Client: How does a helical binder grip an exposed hydrophobic patch bordered by charged and polar side chains? That is the problem posed by this site on the phosphocarrier protein HPr from Bacilli.

The target sequence is MKKMYKITSTEGIHARPAALLVTAVTPFQSDIKLTYEEKSVNLKSIMGVMSLGVKPGSVVEISADGPDVATLFQTITEVMLSKAIGEEWQEG

The starting minibinder, 79 residues long, is PTRLERARRDVPDAIFVLIVLHRFYRALLRQGADSPRIRARLRELEADIAGARVRYRRAKRNLRRVERFDARGGRGDDQ

Predicted complex (target, then binder):
Amino acid sequence: MKKMYKITSTEGIHARPAALLVTAVTPFQSDIKLTYEEKSVNLKSIMGVMSLGVKPGSVVEISADGPDVATLFQTITEVMLSKAIGEEWQEG
Amino acid sequence: PTRLERARRDVPDAIFVLIVLHRFYRALLRQGADSPRIRARLRELEADIAGARVRYRRAKRNLRRVERFDARGGRGDDQ
């Protein structure tokens, strides 16, 4: 399963948004990747996520595979919105 | 945001990252260090904590520097 997100955080995905996202997904069993500009990192690694340098207004891809992907993406979307990190994005 | 606003935000953000990393570390310790996978993850978290502490110290130093500059340049008067 994969979804795209537009980053609405004013500083992109840096220290605090990275920690919030990683905290939300860490309990899940699925393997999760965050992809930005053709670079992919493990979304369970705060330092990995920070290393991408995701800028405000960018679109990122989250892809996951595992037994709990449906609930995982519900949680990611909810955290993105509630913490003002981003929103689900579709090109049409 | 201004340079001062960013500097003032960076310190609590660095603290938050440290808090989260220590929570992960403690939770993993409760599982026990009997497996190579858990030991490898603990080493990764220890490295991440060390890096996050350096970032916290740098954020504090930068805030002091920016506040000193602002106090000298912003003292007293509107332009």
């Amino acid at each position: 399963m994969k979804k795209m997100y537009k980053i609405t955080s004013t500083e992109g995905i840096h220290a605090r948004p990275a920690a919030l996202l990683v905290t939300a997904v860490t309990p899940f069993q699925s393997d999760i990747k965050l992809t930005y500009e053709e670079k992919s990192v493990n979304l369970k690694s705060i330092m990995g996520v920070m290393s991408l340098g995701v800028k405000p207004g960018s679109v990122v891809e989250i892809s996951a595979d595992g037994p709990d992907v449906a609930t995982l993406f519900q949680t990611i979307t909810e955290v993105m919105l509630s913490k003002a990190i981003g929103e689900e994005w579709q090109e049409g | 945001p201004t340079r001062l606003e960013r500097a003032r935000r960076d310190v609590p953000d660095a603290i938050f990252v440290l808090i989260v990393l220590h929570r992960f570390y403690r939770a993993l310790l409760r599982q026990g260090a009997d497996s190579p996978r858990i030991r490898a993850r603990l080493r990764e978290l220890e490295a991440d904590i060390a890096g996050a502490r350096v970032r916290y110290r740098r954020a504090k130093r930068n805030l002091r520097r920016v506040e000193r500059f602002d106090a000298r340049g912003g003292r007293g008067d509107d332009q």

Consultant: All structures and binding outcomes here are computed rather than measured. At the start, the binder's first helix lays Phe16, Val17, Val20, Leu21 and Phe24 across the site, while its Arg9 pairs with target Glu11. The second helix contributes Arg41, Asp48 and Arg55. Each round compares a mutation with the incumbent, the best design so far.

Client: Binder Asp13 only grazes target His14, Ala15 and Arg16. Does D13M make a better or a worse binder?

Consultant: A worse one, by prediction. Met13 rests against target Ala15, but binder Val17 loses its contact there and binder Arg55 leaves target Met50. The new packing may not repay those losses.

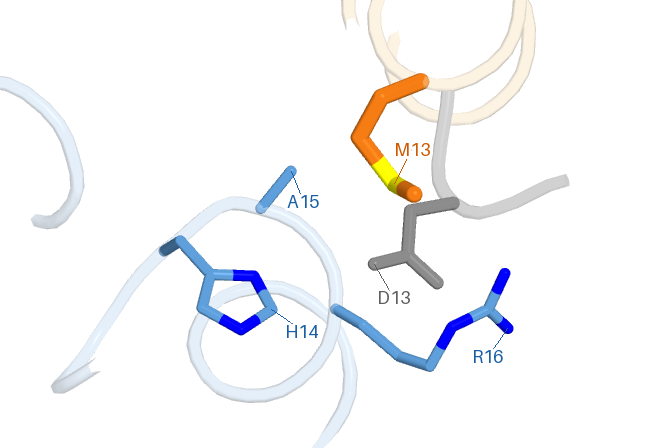
D13M is shown with the old side chain in gray, the new one in orange, and target His14, Ala15 and Arg16 in blue. In every panel, a dashed line is a polar contact in that particular model; the description keeps to bonds found in a majority of the models.

Client: Binder Arg41 hydrogen-bonds to the backbone of target Lys44. What happens to affinity with R41Y?

Consultant: Predicted affinity falls. Tyr41 merely brushes target Thr26 and Lys44, and the hydrogen bond is gone. A rigid ring probably cannot reach that backbone as flexible arginine does.

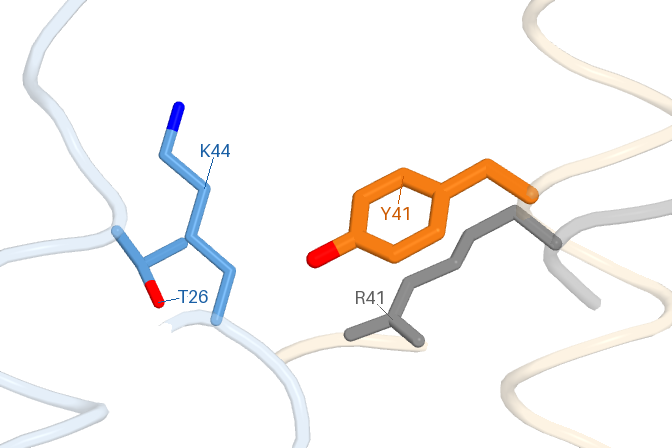
R41Y is shown with target Thr26 and Lys44.

Client: Binder Val17 nestles against target Ala15 and Ile46. After V17W, how well does the design bind?

Consultant: Far less well, the predictions say. No reliable bound arrangement emerges, which suggests that the indole is too bulky for the space valine fills.

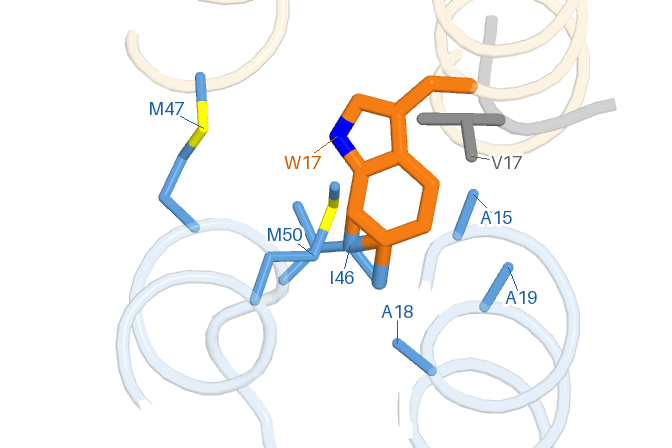
V17W appears among target Ala15, Ala19, Ile46, Met47 and Met50.

Client: Binder Asp48 lies against target Met47. Say what D48T does to the interaction.

Consultant: It greatly loosens the modelled interaction, leaving the binder's placement uncertain. Threonine is neutral and branches near the backbone, so either charge or shape could be responsible.

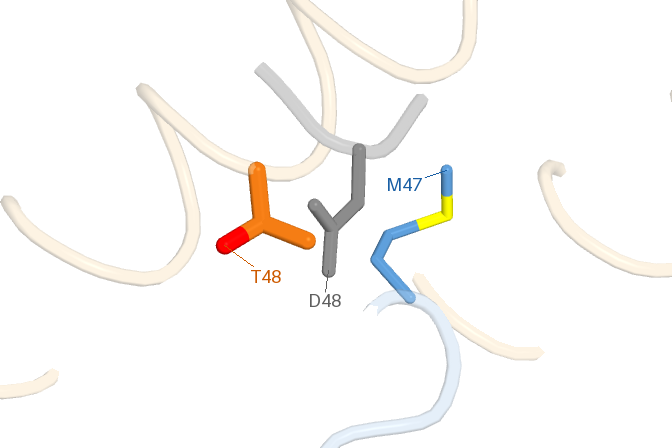
D48T is shown beside target Met47.

Client: Back to binder Asp13, at the fringe of target His14, Ala15 and Arg16. Should D13K be avoided?

Consultant: Yes, predicted binding drops sharply, and the starting design remains the incumbent. There is no dependable structure to inspect, but a positive lysine could be repelled by target Arg16.

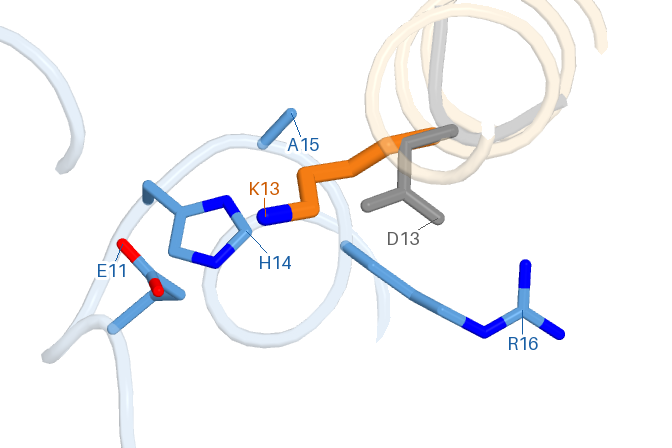
D13K is laid onto the earlier design's pose, near target Glu11, His14, Ala15 and Arg16.

Client: Binder Val20, in the first helix, contacts target Ile46. Is the binder better or worse with V20T?

Consultant: It is predicted to be better, so V20T is carried forward. Thr20 still contacts target Ile46, which alone doesn't explain the gain. Threonine keeps valine's branched shape while swapping a methyl for a hydroxyl, perhaps suiting a partly polar environment.

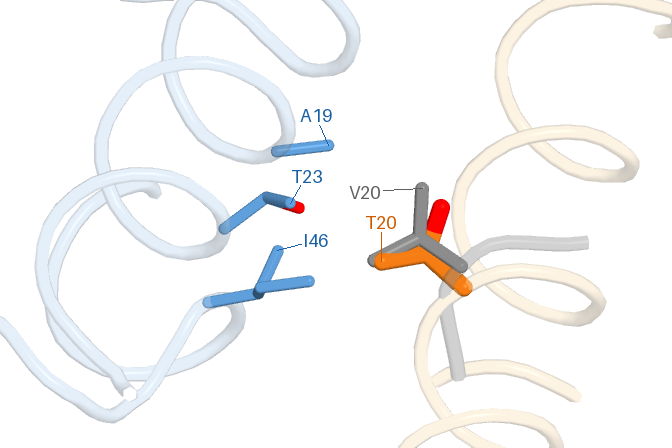
V20T is shown with target Ala19, Thr23 and Ile46.

Client: Binder Pro12, also in the first helix, just skims target Arg16. How does affinity respond to P12E?

Consultant: Computed affinity holds about steady, and the incumbent keeps proline. Glu12 likewise only skims that arginine, though binder Asp13 gains packing against target Ala15. A nearby opposite charge apparently adds little without forming a salt bridge.

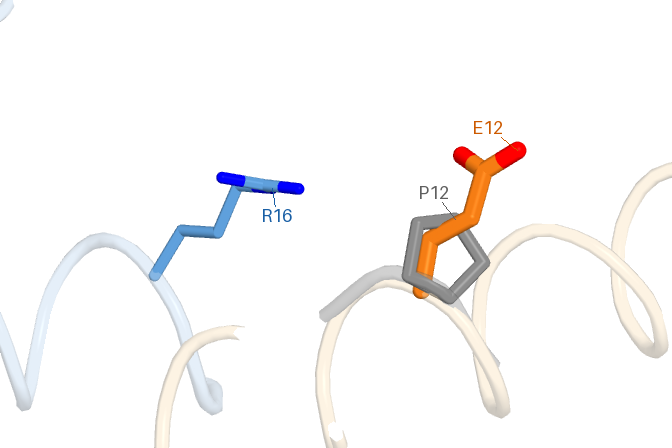
P12E appears next to target Arg16.

Client: In the current incumbent, binder Asp13 forms a salt bridge with target Arg16. How well does it bind after D13W?

Consultant: It is expected to bind much less well. The complex cannot be modelled with confidence. Tryptophan removes the charge needed for that pairing, and its bulk may crowd the site too.

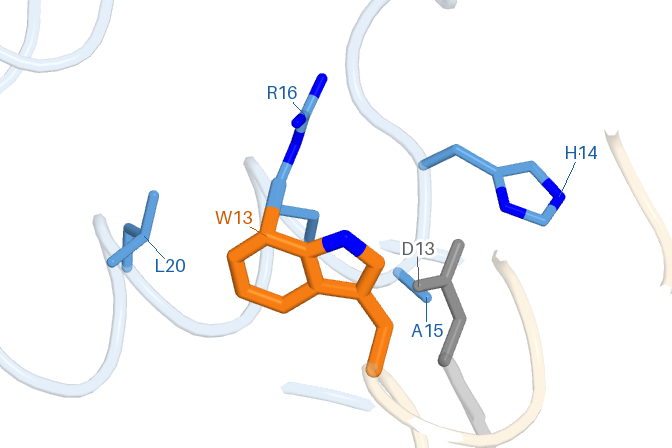
D13W is shown with target His14, Ala15, Arg16 and Leu20.

Client: Binder Asp48 now hydrogen-bonds to target Ser45 as well as touching Met47. What does D48F do to the interaction?

Consultant: It loosens it severely in the prediction, with no trustworthy docking. Phenylalanine might seem a good neighbor for methionine, but it cannot keep the hydrogen bond and is probably too large.

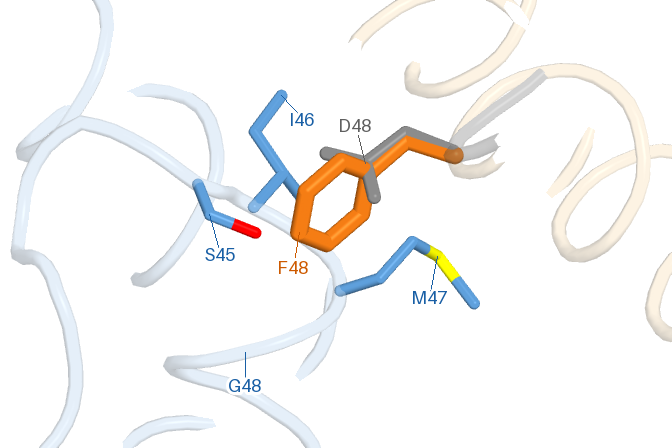
D48F is laid onto the earlier design's pose, beside target Ser45, Ile46, Met47 and Gly48.

Client: Binder Asp77 sits in a loop near the chain's end, without lasting target contact. Should D77T be avoided?

Consultant: Not necessarily; it is predicted to be neutral, and the incumbent stands. Thr77 makes no stable contact either, so the position is probably too remote to matter.

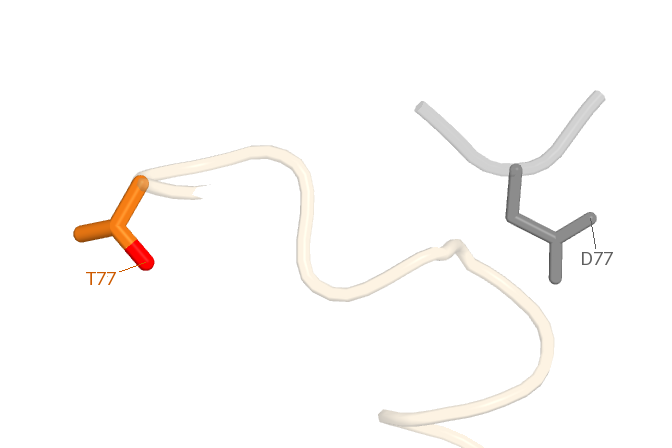
D77T is shown with the old binder laid onto the new pose and no target residue close enough to draw.

Client: Take binder Asp48 again, with its bond to target Ser45 and contact with Met47. Does D48A give a better or a worse binder?

Consultant: A far worse one, as computed, with no convincing bound structure. Alanine is small and favors helices, so crowding is an unlikely cause. The missing carboxylate is the more plausible one.

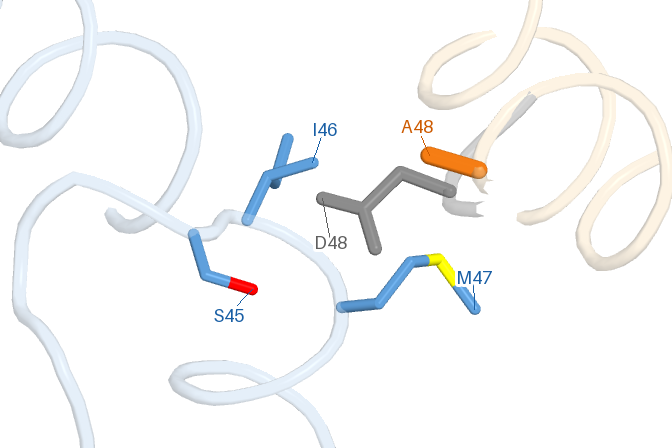
D48A appears with target Ser45, Ile46 and Met47.

Client: Binder Phe24 covers Val22, Thr23 and Thr26 on a target helix. What happens to affinity when F24T is introduced?

Consultant: Modelled affinity falls steeply. Thr24 retains only a glancing contact with target Thr26, and seems too short to span the surface that the ring covers.

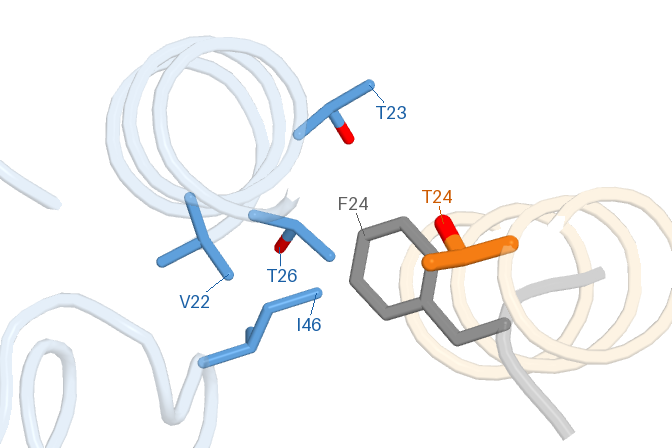
F24T is shown facing target Val22, Thr23, Thr26 and Ile46.

Client: Binder Glu44, in the second helix, has no consistent contact with the target. After E44M, how well does the design bind?

Consultant: Better than before, by prediction, so E44M joins V20T in the incumbent. Binder Met44 lies along target Lys44 and Ser45. Binder Asp48 gains packing with target Ser45 and a hydrogen bond to the Ile46 backbone, and binder Asp13 meets target Ala15, although binder Arg41 loses its bond to the target Lys44 backbone. The flexible, nonpolar methionine may help seat this helix against the target loop.

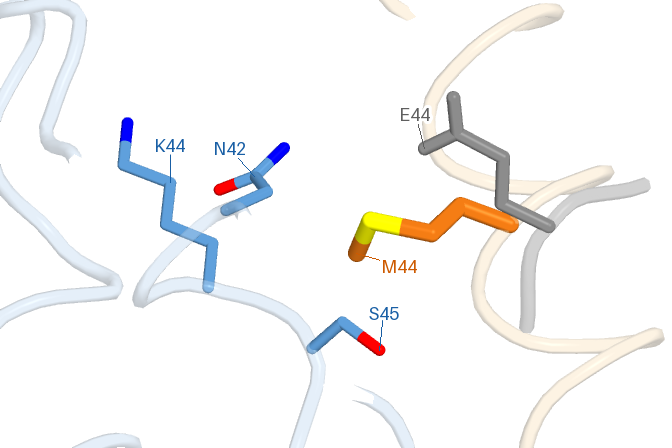
E44M is shown with target Asn42, Lys44 and Ser45.

Client: Binder Asp48 thus touches target Ser45 and Met47, and hydrogen-bonds to Ser45 and the Ile46 backbone. Say what D48N does to the interaction.

Consultant: The predicted interaction becomes much looser. Asn48 touches target Ile46 and bonds to the Lys44 and Ile46 backbone, but lets go of Ser45 and Met47. The first helix's contacts shift too: binder Phe16 trades target Ala19 for Leu20, and binder Thr20 loses target Ile46. Since asparagine is nearly aspartate's size, the charge or the arrangement of hydrogen-bond acceptors probably matters.

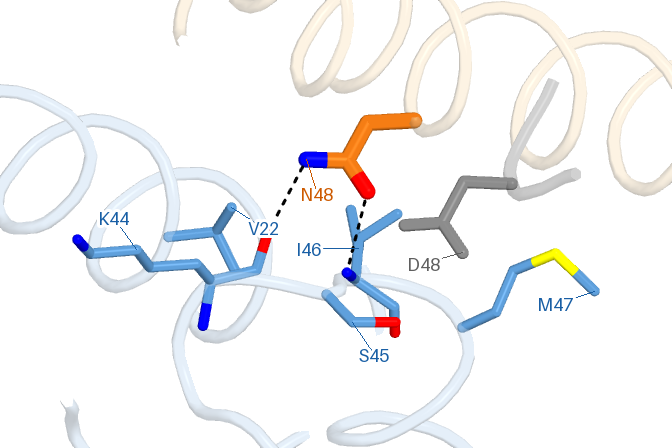
D48N appears among target Val22, Lys44, Ser45, Ile46 and Met47.

Client: Binder Val17 still sits against target Ala15 and Ile46. Is V17M one to avoid?

Consultant: Yes, computed binding drops a long way. Met17 touches the same residues, so the contacts don't explain it. Taken with the tryptophan result, it suggests a preference for a compact side chain.

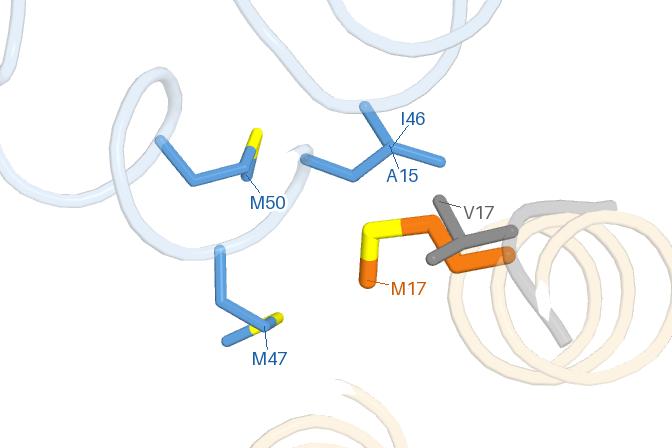
V17M is shown with target Ala15, Ile46, Met47 and Met50.

Client: Binder Arg55, in the second helix, leans on target Met50. Does R55Y make the binder better or worse?

Consultant: Better, in the prediction, and the incumbent takes on R55Y. Tyr55 keeps the contact with target Met50 and adds both packing and a hydrogen bond with His14. Elsewhere, binder Phe16 gains target Leu20, while binder Asp13 loses target Ala15. A ring tipped with a hydroxyl plausibly suits this meeting of nonpolar and polar surfaces.

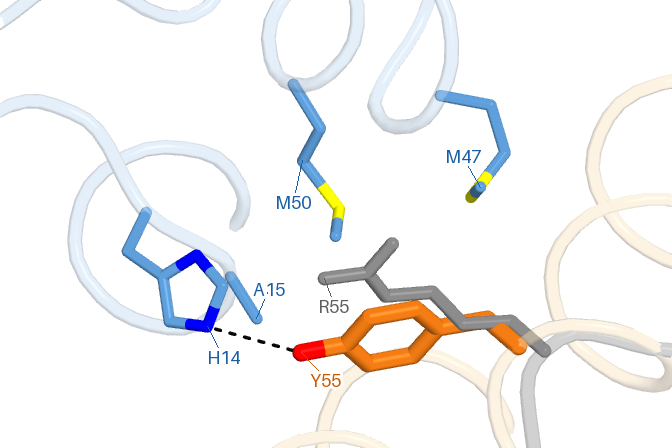
R55Y appears beside target His14, Ala15, Met47 and Met50.

Client: Binder Ala52, on the same helix, scarcely reaches target Met47. What happens to affinity with A52I?

Consultant: It is predicted to fall, so alanine stays. Ile52 presses against target Met47 and Met50, but binder Thr20 loses target Ile46. Extra bulk on one helix may disturb the seating of the other.

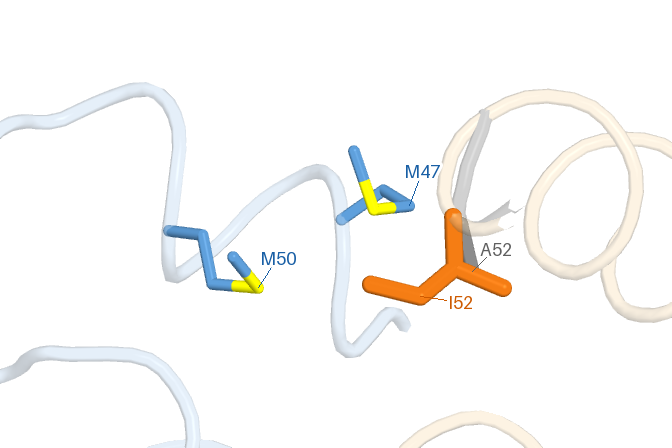
A52I is shown with target Met47 and Met50.

Client: Binder Phe24 still spans target Val22, Thr23 and Thr26. How well does the design bind after F24N?

Consultant: Less well, as modelled, and the incumbent is unchanged. Asn24 only brushes target Thr23 and Thr26, while binder Arg41 gains a hydrogen bond to the Thr26 backbone. As with threonine, a small polar side chain seems unable to replace the ring's packing.

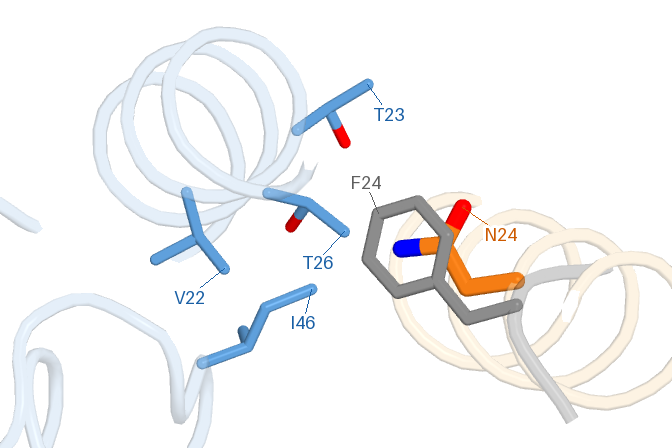
F24N appears opposite target Val22, Thr23, Thr26 and Ile46.

Client: Which design is best overall?

Consultant: The one carrying V20T/E44M/R55Y. It has a confidently modelled interface and is predicted to bind far better than the start.

Its sequence is PTRLERARRDVPDAIFVLITLHRFYRALLRQGADSPRIRARLRMLEADIAGARVYYRRAKRNLRRVERFDARGGRGDDQ

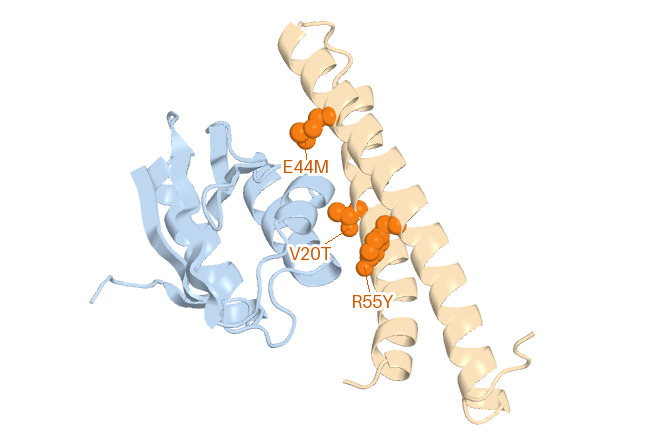
The whole final complex is shown with the target in pale blue, the binder in pale orange, and side chains that differ from the start as orange spheres.

Client: So what does this target want from a binder?

Consultant: The predictions favor a closely fitted, mostly nonpolar core with specific polar partners around it. On the binder's first helix, that means compact Val17 and Thr20 against target Ile46, and the broad ring of Phe24 over target Val22, Thr23 and Thr26. Acidic Asp13 pairs with target Arg16. Binder Phe16 and Leu21 add packing and Arg9 pairs with target Glu11, though no round tests those positions.

On the second helix, the predictions favor Asp48 bonded to target Ser45 and the Ile46 backbone; every replacement tried fares far worse, even asparagine. Flanking it, the binder's flexible Met44 covers the target loop, and its aromatic Tyr55 bridges target His14 and Met50.

In the binder, they argue against removing the carboxylates at 13 and 48, enlarging 17 or 52, putting small polar residues at 24, or placing tyrosine at 41. Added contact seems to help only when the rest of the interface can accommodate it.